The target is a bacterial protein kinase family protein.

Target sequence: MSFAARLTAYSAVSTSLALLSDRALAKVLDAAAPIGSGIGGKSALLEVAGMPVFVKRVPLTDLERWPENVRSTANLFELPLFCHYGIGGPGFGAWRELAAHAMTTSWVLAGDYEGFPLMYHWRVVPDSTPLPEELSDIEGTVAFWGGGSQVRRRIEELRDSSASIALFLEYIPQNVHQWLGEQINARGEAADRACAMVERNLEAGISFMNARGLLHFDAHFQNILTDGERLYFADYGLAISSRFELSKDESAFFERHQNYDRCYTAMYTSQWLVTALFGSGREDREARLCAYAQGEVPTGAPATAAAILARDAPAAVVMTDFFRRLQHESRQAPYPIEL

Starting minibinder sequence: MSARARELLELFRSLDPKERLRLFDERVFELVRRITSPSTSDEERERLKREFGDVTEGYGEVQIEEDEAFEDINAFARPSSYSIAAIVRRRRRQ

Modelled complex:
Amino acid sequence: MSFAARLTAYSAVSTSLALLSDRALAKVLDAAAPIGSGIGGKSALLEVAGMPVFVKRVPLTDLERWPENVRSTANLFELPLFCHYGIGGPGFGAWRELAAHAMTTSWVLAGDYEGFPLMYHWRVVPDSTPLPEELSDIEGTVAFWGGGSQVRRRIEELRDSSASIALFLEYIPQNVHQWLGEQINARGEAADRACAMVERNLEAGISFMNARGLLHFDAHFQNILTDGERLYFADYGLAISSRFELSKDESAFFERHQNYDRCYTAMYTSQWLVTALFGSGREDREARLCAYAQGEVPTGAPATAAAILARDAPAAVVMTDFFRRLQHESRQAPYPIEL
Amino acid sequence: MSARARELLELFRSLDPKERLRLFDERVFELVRRITSPSTSDEERERLKREFGDVTEGYGEVQIEEDEAFEDINAFARPSSYSIAAIVRRRRRQ
């Protein structure tokens, strides 16, 4: 969809939703077509003003609903900062996710960068949803995240929440995992063009949002959407911004992780490409990445994919080791700042 | 799986990726339009929601079977609300 068409849809859809009372909006949500449930919330599709709308309901805890905490971007639960690493944590709250959508939507509307889904509207709605399966073993989850009372309180308040923020977002038809997989399977020039588009848009979008003080922390191919022409960075449940109400420790963490999104996507893209191109299991894939980091040419790959692998393999090896330590040794594993 | 979902799955197997995306998007949005219409009865709406689930599940099954090799790298990623395949198949901690 063209930028002009996106702005026209924004005006029509946002106005239509803004004019609905809470009662009328609840009826619209009840009629929605449910399409899923991720760790960060439940999703559904609507039609509004002739346009498809993606609705994500993000649980809003009682702590977040206290009058003094409404729209606060503080780390209200005082979660350990390693919860930002995308290995299955509970996220940093609905107000932060909303604030990140407000930032990215403003950038799109201003014409500064187009690679984000527009947020048409948001509303606090009544909602009572069981914990996602990934968090349903409360004792196991708390133990995995270091046994602290902060994580326990976060999980227990998620379990007991009676409200959500409903985010009404621009519908983008496919994630990159599905789309790029189809392009690579078609092979030839289509595979090369697709890899080149993904590479360009990853670099441009990450550079843009990081320069504007937003770190995504979860930019994997299932959270990045596409219409086949550009990438749209979505799901801000782990995001952090220099413009949030950060503690001193959070500000230091933010500064230490300025390269995180770039290094994470270098790892994820490299792992993904080797898997897609060679069908590699973990052992073969990680051996290939080590060899590429040592200078071996990625033979048997399309030219663009080979170039990506050659460039990104050194960072990919370091980040893979970091993630394996986070998963199997300690959530306290030091981030490799010197990438 | 419904007859309509089975038909969609068979069509996907016969199409190039660009055509598959276009057809899926048109079909999904047609169902969403009917589901959300004020003139749709409650009974018909529930039937359509089941059909919508079948269509999206069938699409996810095609993608998931092709993507079995990716199971390990999904350990680097939080489950997403934006993936139809991830939505249809619940992840289990390993």

The structures and binding effects described here may be plausible, but all are computed rather than measured.

## Mutant 1: positions 21 and 29

The starting binder, our first template, gets L to Y at position 21 and F to V at position 29. Both sit in helix 2, where L21 touches target Q174 and F29 rests against target E47 and P52. The mutant is a much poorer predicted binder and is dropped. It cannot be placed reliably on the target, so neither swap can be singled out.

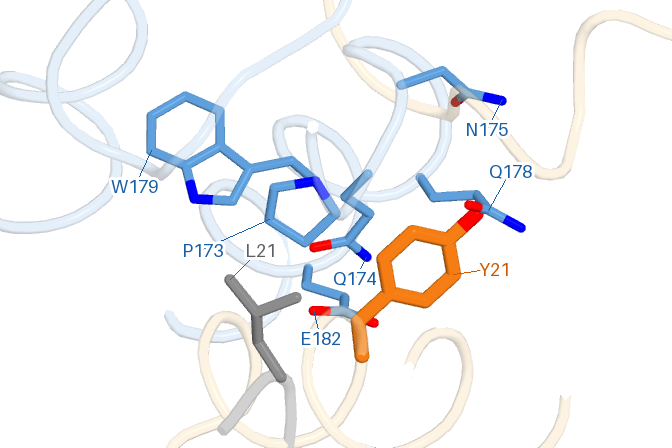
L to Y at position 21, overlaid on the template's pose, with the old side chain gray, the new one orange and target residues, including P173 and Q174, blue. Only one of the repeated predictions is pictured each time, with dashes for its possible hydrogen bonds; the discussion ignores those that don't recur across predictions.

## Mutant 2: positions 35 and 73

The swaps are I to H at position 35 and I to Q at position 73. Binder I35 only grazes target A31 to A33, while I73 in helix 3 sits against target Q271, W272 and R285. Together they are predicted to weaken binding greatly, and the template stays. No dependable pose emerges, but making the well-packed position 73 polar is a plausible cause.

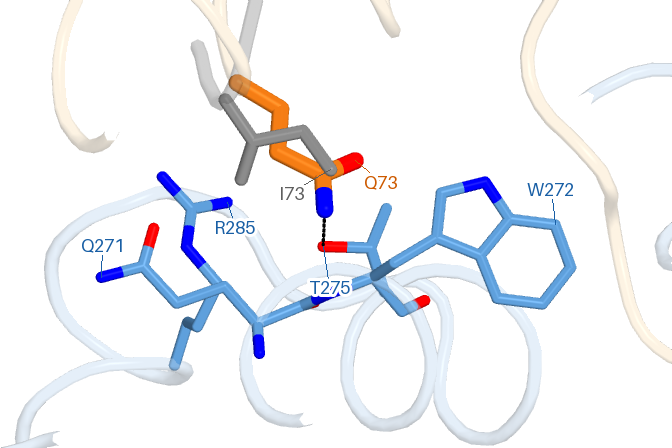
I to Q at position 73, beside target Q271, W272 and R285.

## Mutant 3: positions 87 and 93

Helix 4 receives I to A at position 87 and R to N at position 93. I87 lies on target I35 and G36, and R93 brushes target E134. This is expected to be a far weaker binder, so neither swap is kept. Its placement is uncertain, though alanine may be too short to cover that target strand.

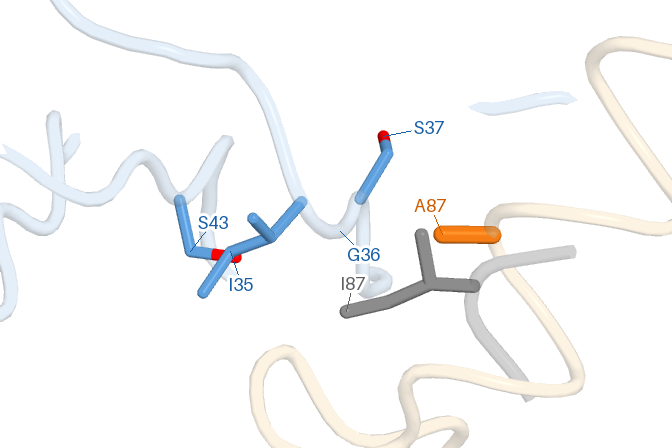
I to A at position 87, near target I35 and G36.

## Mutant 4: positions 77 and 81

The loop after helix 3 takes A to S at position 77 and S to P at position 81. A77 touches target H220, while S81 contacts target K56 and hydrogen bonds to G38, G41 and S43. The result is a poorer predicted binder, leaving the template unchanged. There is no trustworthy pose, but proline lacks serine's hydroxyl and backbone NH, which could cost those bonds.

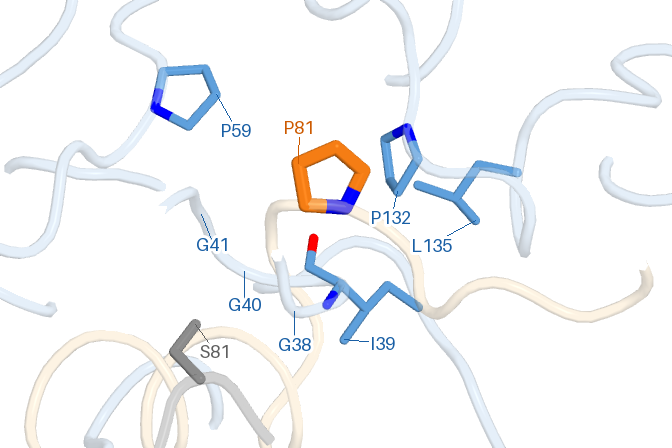
S to P at position 81, overlaid on the template's pose near target G38 to G41.

## Mutant 5: positions 33 and 91

Here R to Y at position 33 accompanies R to H at position 91. R33 forms a salt bridge with target E47, whereas R91 has no consistent partner. The pair is predicted to weaken binding sharply and is discarded. Losing the charge pairing may contribute, although the model offers no reliable complex to check.

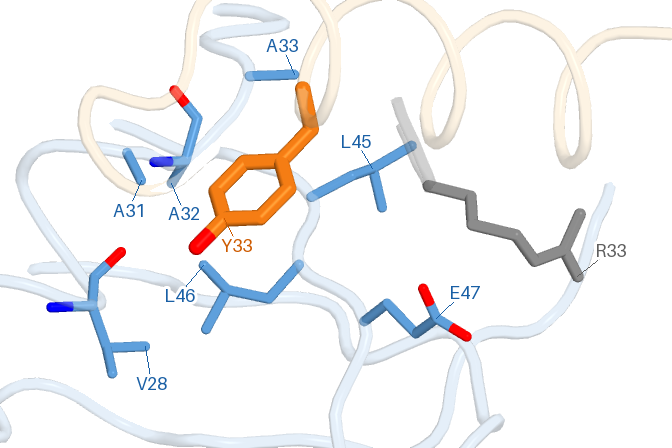
R to Y at position 33, overlaid on the template's pose near target L45, L46 and E47.

## Mutant 6: positions 67, 83 and 90

This mutant combines D to T at position 67, S to D at position 83 and R to A at position 90. D67 hydrogen bonds to target H177, S83 bonds to target N175 and touches Q222, and R90 leans on target E133. It is a much better predicted binder and becomes the template.

T67 and D83 still touch H177 and Q222 respectively, while A90 has no lasting contact. The binder loop's bonds shift: the Y82 backbone now bonds to target N175, R78 trades its salt bridge with target D218 for a bond to the target P90 backbone, and S81 releases target G41 and S43. The loop may be better seated, but no single swap can take the credit.

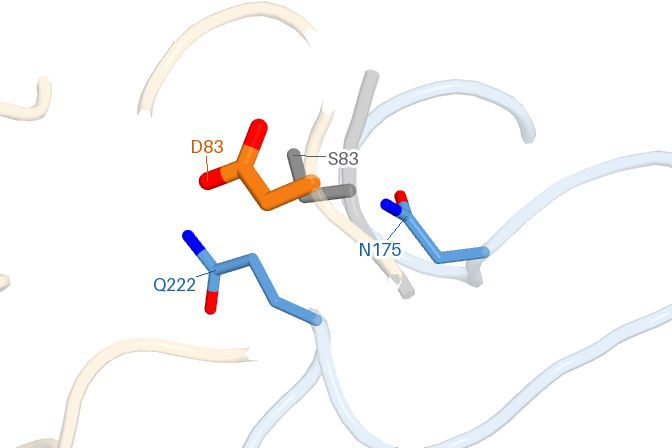
S to D at position 83, with target N175 and Q222.

## Mutant 7: positions 18 and 56

Next come K to A at position 18 and T to L at position 56, where neither old residue holds a steady contact with the target. The mutant is expected to be a stronger binder, and both swaps carry forward. A18 still has no partner, but L56 reaches target I35. That hydrophobic contact is the likelier explanation, apparently outweighing losses such as the hydrogen bond between binder D25 and target Y171.

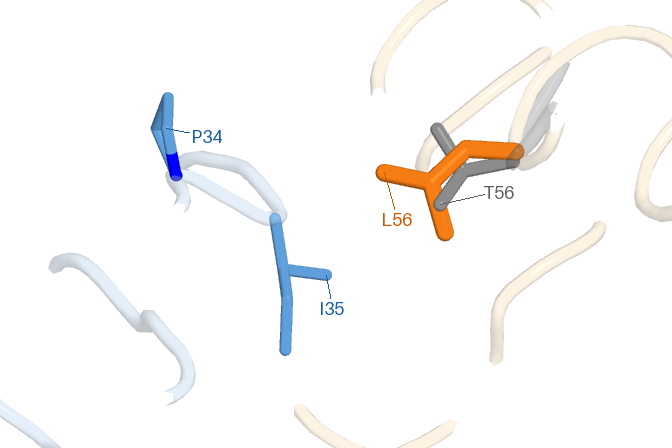
T to L at position 56, beside target P34 and I35.

## Mutant 8: positions 32, 76 and 82

The swaps are V to R at position 32, F to N at position 76 and Y to V at position 82. V32 touches target L45 and L46, F76 nestles among target M267, Q271, T320, F323 and R324, and Y82 meets target F54, L225 and A234. The combination is predicted to weaken binding substantially, so the template stands.

R32 gains a salt bridge with target E47, but N76 touches only target Q327, and V82 loses F54 and L225. Removing the aromatic rings probably costs more than the new polar contacts return.

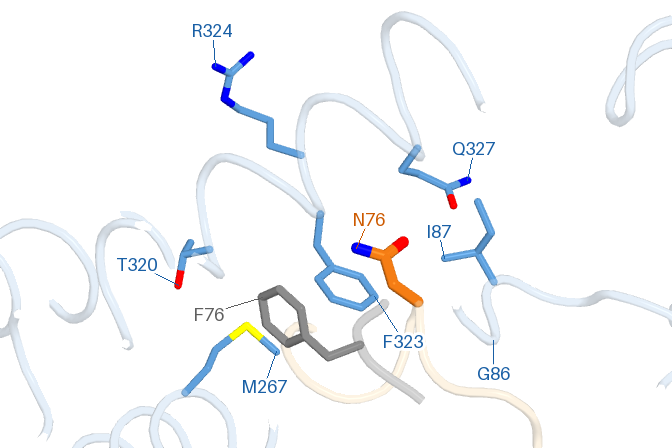
F to N at position 76, with target M267, F323 and Q327.

## Mutant 9: positions 21, 70 and 78

This one carries L to T at position 21, F to L at position 70 and R to M at position 78. L21 touches target Q174, F70 lies against target H177, W272, T275 and A276, and R78 hydrogen bonds to target G86, G89, P90 and H220. A far poorer predicted binder results, and it is set aside.

T21 and L70 keep the same neighbours. M78 touches target I39, G88 and E134 without any of arginine's hydrogen bonds, which makes it the leading suspect.

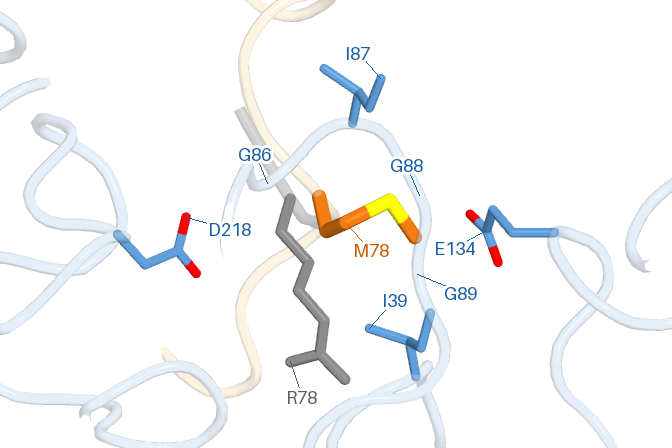
R to M at position 78, near target I39, G86 to G89 and E134.

## Mutant 10: positions 56, 59 and 80

The template receives L to V at position 56, Y to S at position 59 and S to Y at position 80. L56 contacts target I35, Y59 hydrogen bonds to target Q178, and S80 bonds to target Q222 and N223. Expected to be a much weaker binder, this mutant is not kept. Its pose is unresolved, but the shortened side chains may fall short of their partners while tyrosine crowds the loop.

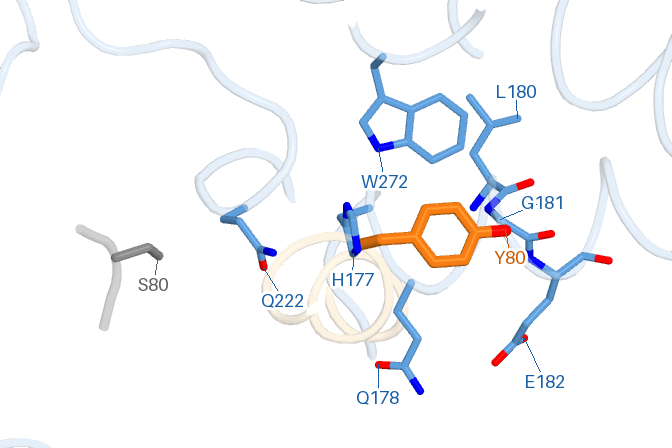
S to Y at position 80, overlaid on the template's pose near target H177, Q178 and Q222.

## Mutant 11: positions 32, 36 and 76

Here we have V to L at position 32, T to L at position 36 and F to M at position 76. V32 sits on target L45 and L46, T36 on L46, and F76 in the target pocket around M267 and F323. These swaps are predicted to weaken binding markedly, and none is retained.

Both leucines pick up neighbours, while M76 keeps part of the pocket but loses target T320 and R324. Methionine may fill it less well than a ring, though the contacts don't clearly explain so large a drop.

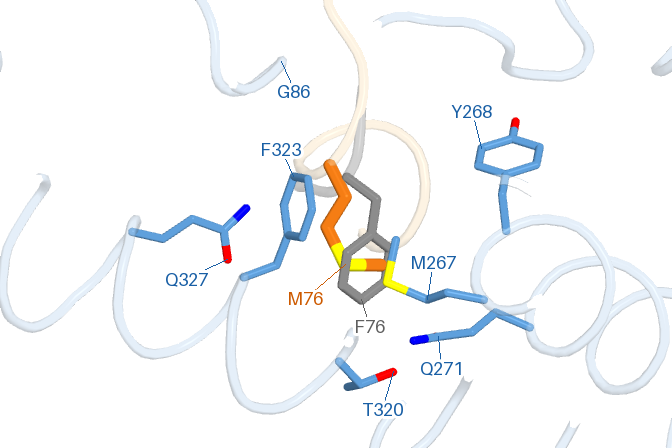
F to M at position 76, among target M267, Q271, T320 and F323.

## Mutant 12: positions 21 and 29

The swaps are L to F at position 21 and F to R at position 29. In the template, L21 touches target Q174, and F29 touches target P52 and Y171. This is a better predicted binder and takes over as the template.

F21 spans target P173 and Q174, and R29 keeps Y171. Binder D25 also reaches P173, and T36 bonds to the target E47 backbone. Broader contact along helix 2 may explain the gain. Since a ring fits at position 21, mutant 1 perhaps suffered from tyrosine's hydroxyl or the short valine at 29.

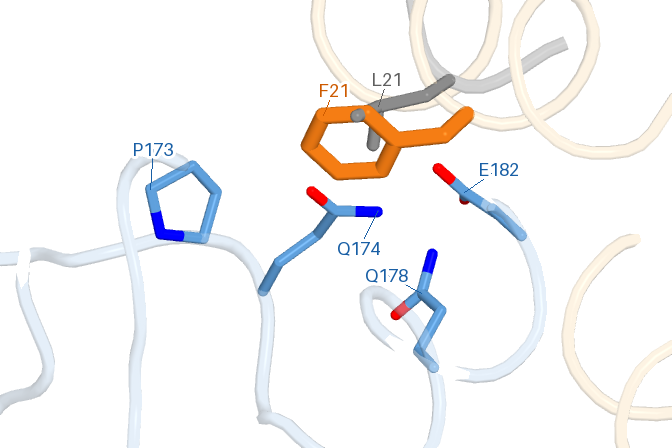
L to F at position 21, beside target P173 and Q174.

## Mutant 13: positions 49, 72 and 83

This mutant has K to Y at position 49, D to K at position 72 and D to Y at position 83. K49 bonds to the target D30 backbone and touches A31 and P34, D72 forms a salt bridge with target R285 beside R282, and D83 contacts target Q222. It is expected to be a far weaker binder, and the template remains. No convincing pose is found, but repulsion between K72 and the target arginines could contribute.

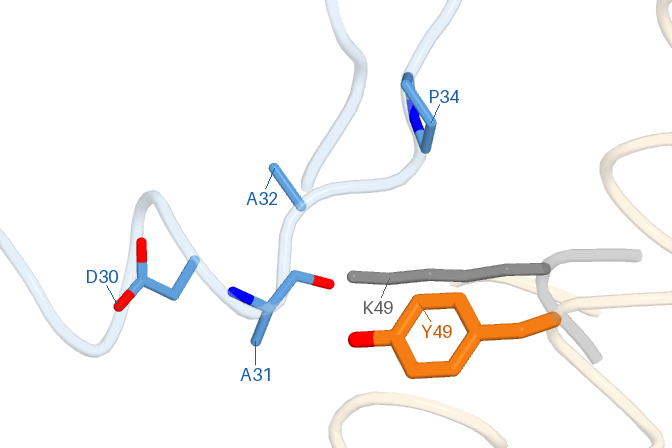
K to Y at position 49, overlaid on the template's pose near target D30, A31 and P34.

## Mutant 14: positions 75, 81 and 83

The swaps are A to Q at position 75, S to V at position 81 and D to T at position 83. The A75 backbone bonds to target Q327, S81 skims target S43, F54, K56 and D235, and D83 rests on target Q222. They give a much poorer predicted binder and are dropped.

All the new residues make only glancing contact, and binder F76 loses its backbone bond to target Y264. This suggests that the loop and the end of helix 3 sit less snugly.

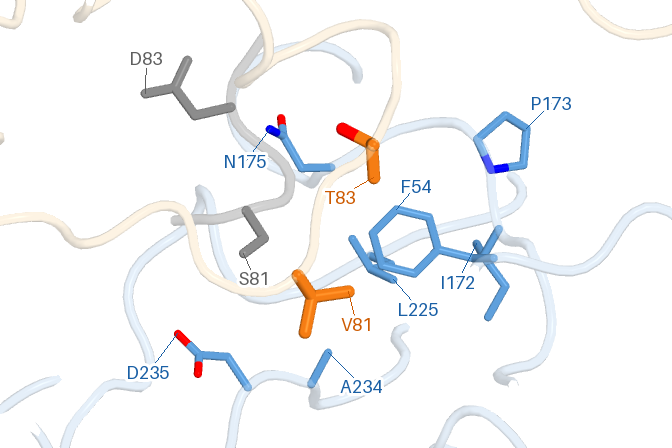
S to V at position 81 and D to T at position 83, near target F54, N175 and L225.

## Mutant 15: positions 17 and 72

Here P to S at position 17 joins D to L at position 72. P17 touches target E182, and D72 pairs with target R285 while touching R282. The swaps are predicted to weaken binding considerably, so the template holds. S17 keeps E182 and L72 keeps R282, but the salt bridge is gone. As in mutant 13, removing the acid is a plausible cause, although losing proline may also matter.

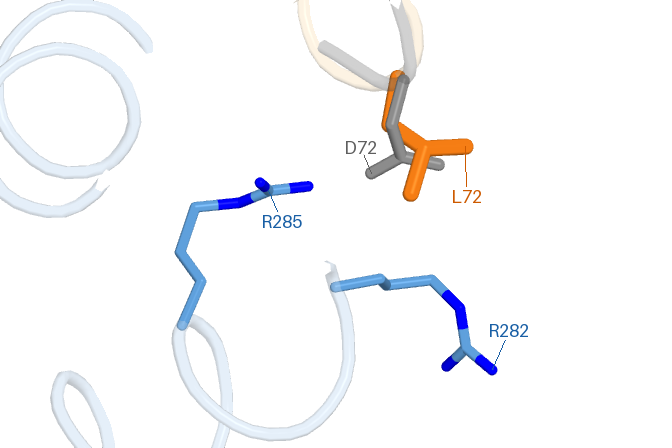
D to L at position 72, with target R282 and R285.

## What the predictions favor

The best design overall is mutant 12, which also carries the swaps of mutants 6 and 7 and is a much better predicted binder than the start.

Final sequence: MSARARELLELFRSLDPAERFRLFDERVRELVRRITSPSTSDEERERLKREFGDVLEGYGEVQIEETEAFEDINAFARPSSYDIAAIVRARRRQ

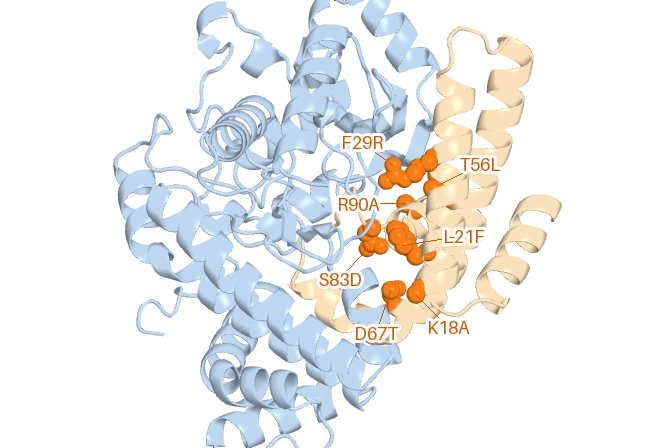
The whole final complex, with the target pale blue, the binder pale orange and side chains that differ from the start as orange spheres.

Because swaps always came in groups, preferences at single positions are inferences. The predictions favor hydrophobic binder residues at 70, 73 and 76 against the target surface around M267, W272 and F323, particularly phenylalanine at 76, with an acid at 72 facing target R285. In the binder loop, they favor arginine at 78 for bonds to the target backbone, small residues at 77, 80 and 81, tyrosine at 82 and aspartate at 83, which arrived with threonine at 67 and alanine at 90.

Binder F52, L56 and I87 give target I35 a hydrophobic cover. Along helix 2, the preferred set is phenylalanine at 21, a long side chain at 29, compact valine at 32 and arginine at 33. The changes to avoid, on these predictions, are shrinking the hydrophobic anchors at 73, 76, 82 and 87 or making them polar, removing the charge at 72 or 78, and putting bulk or proline in place of the loop serines at 80 and 81.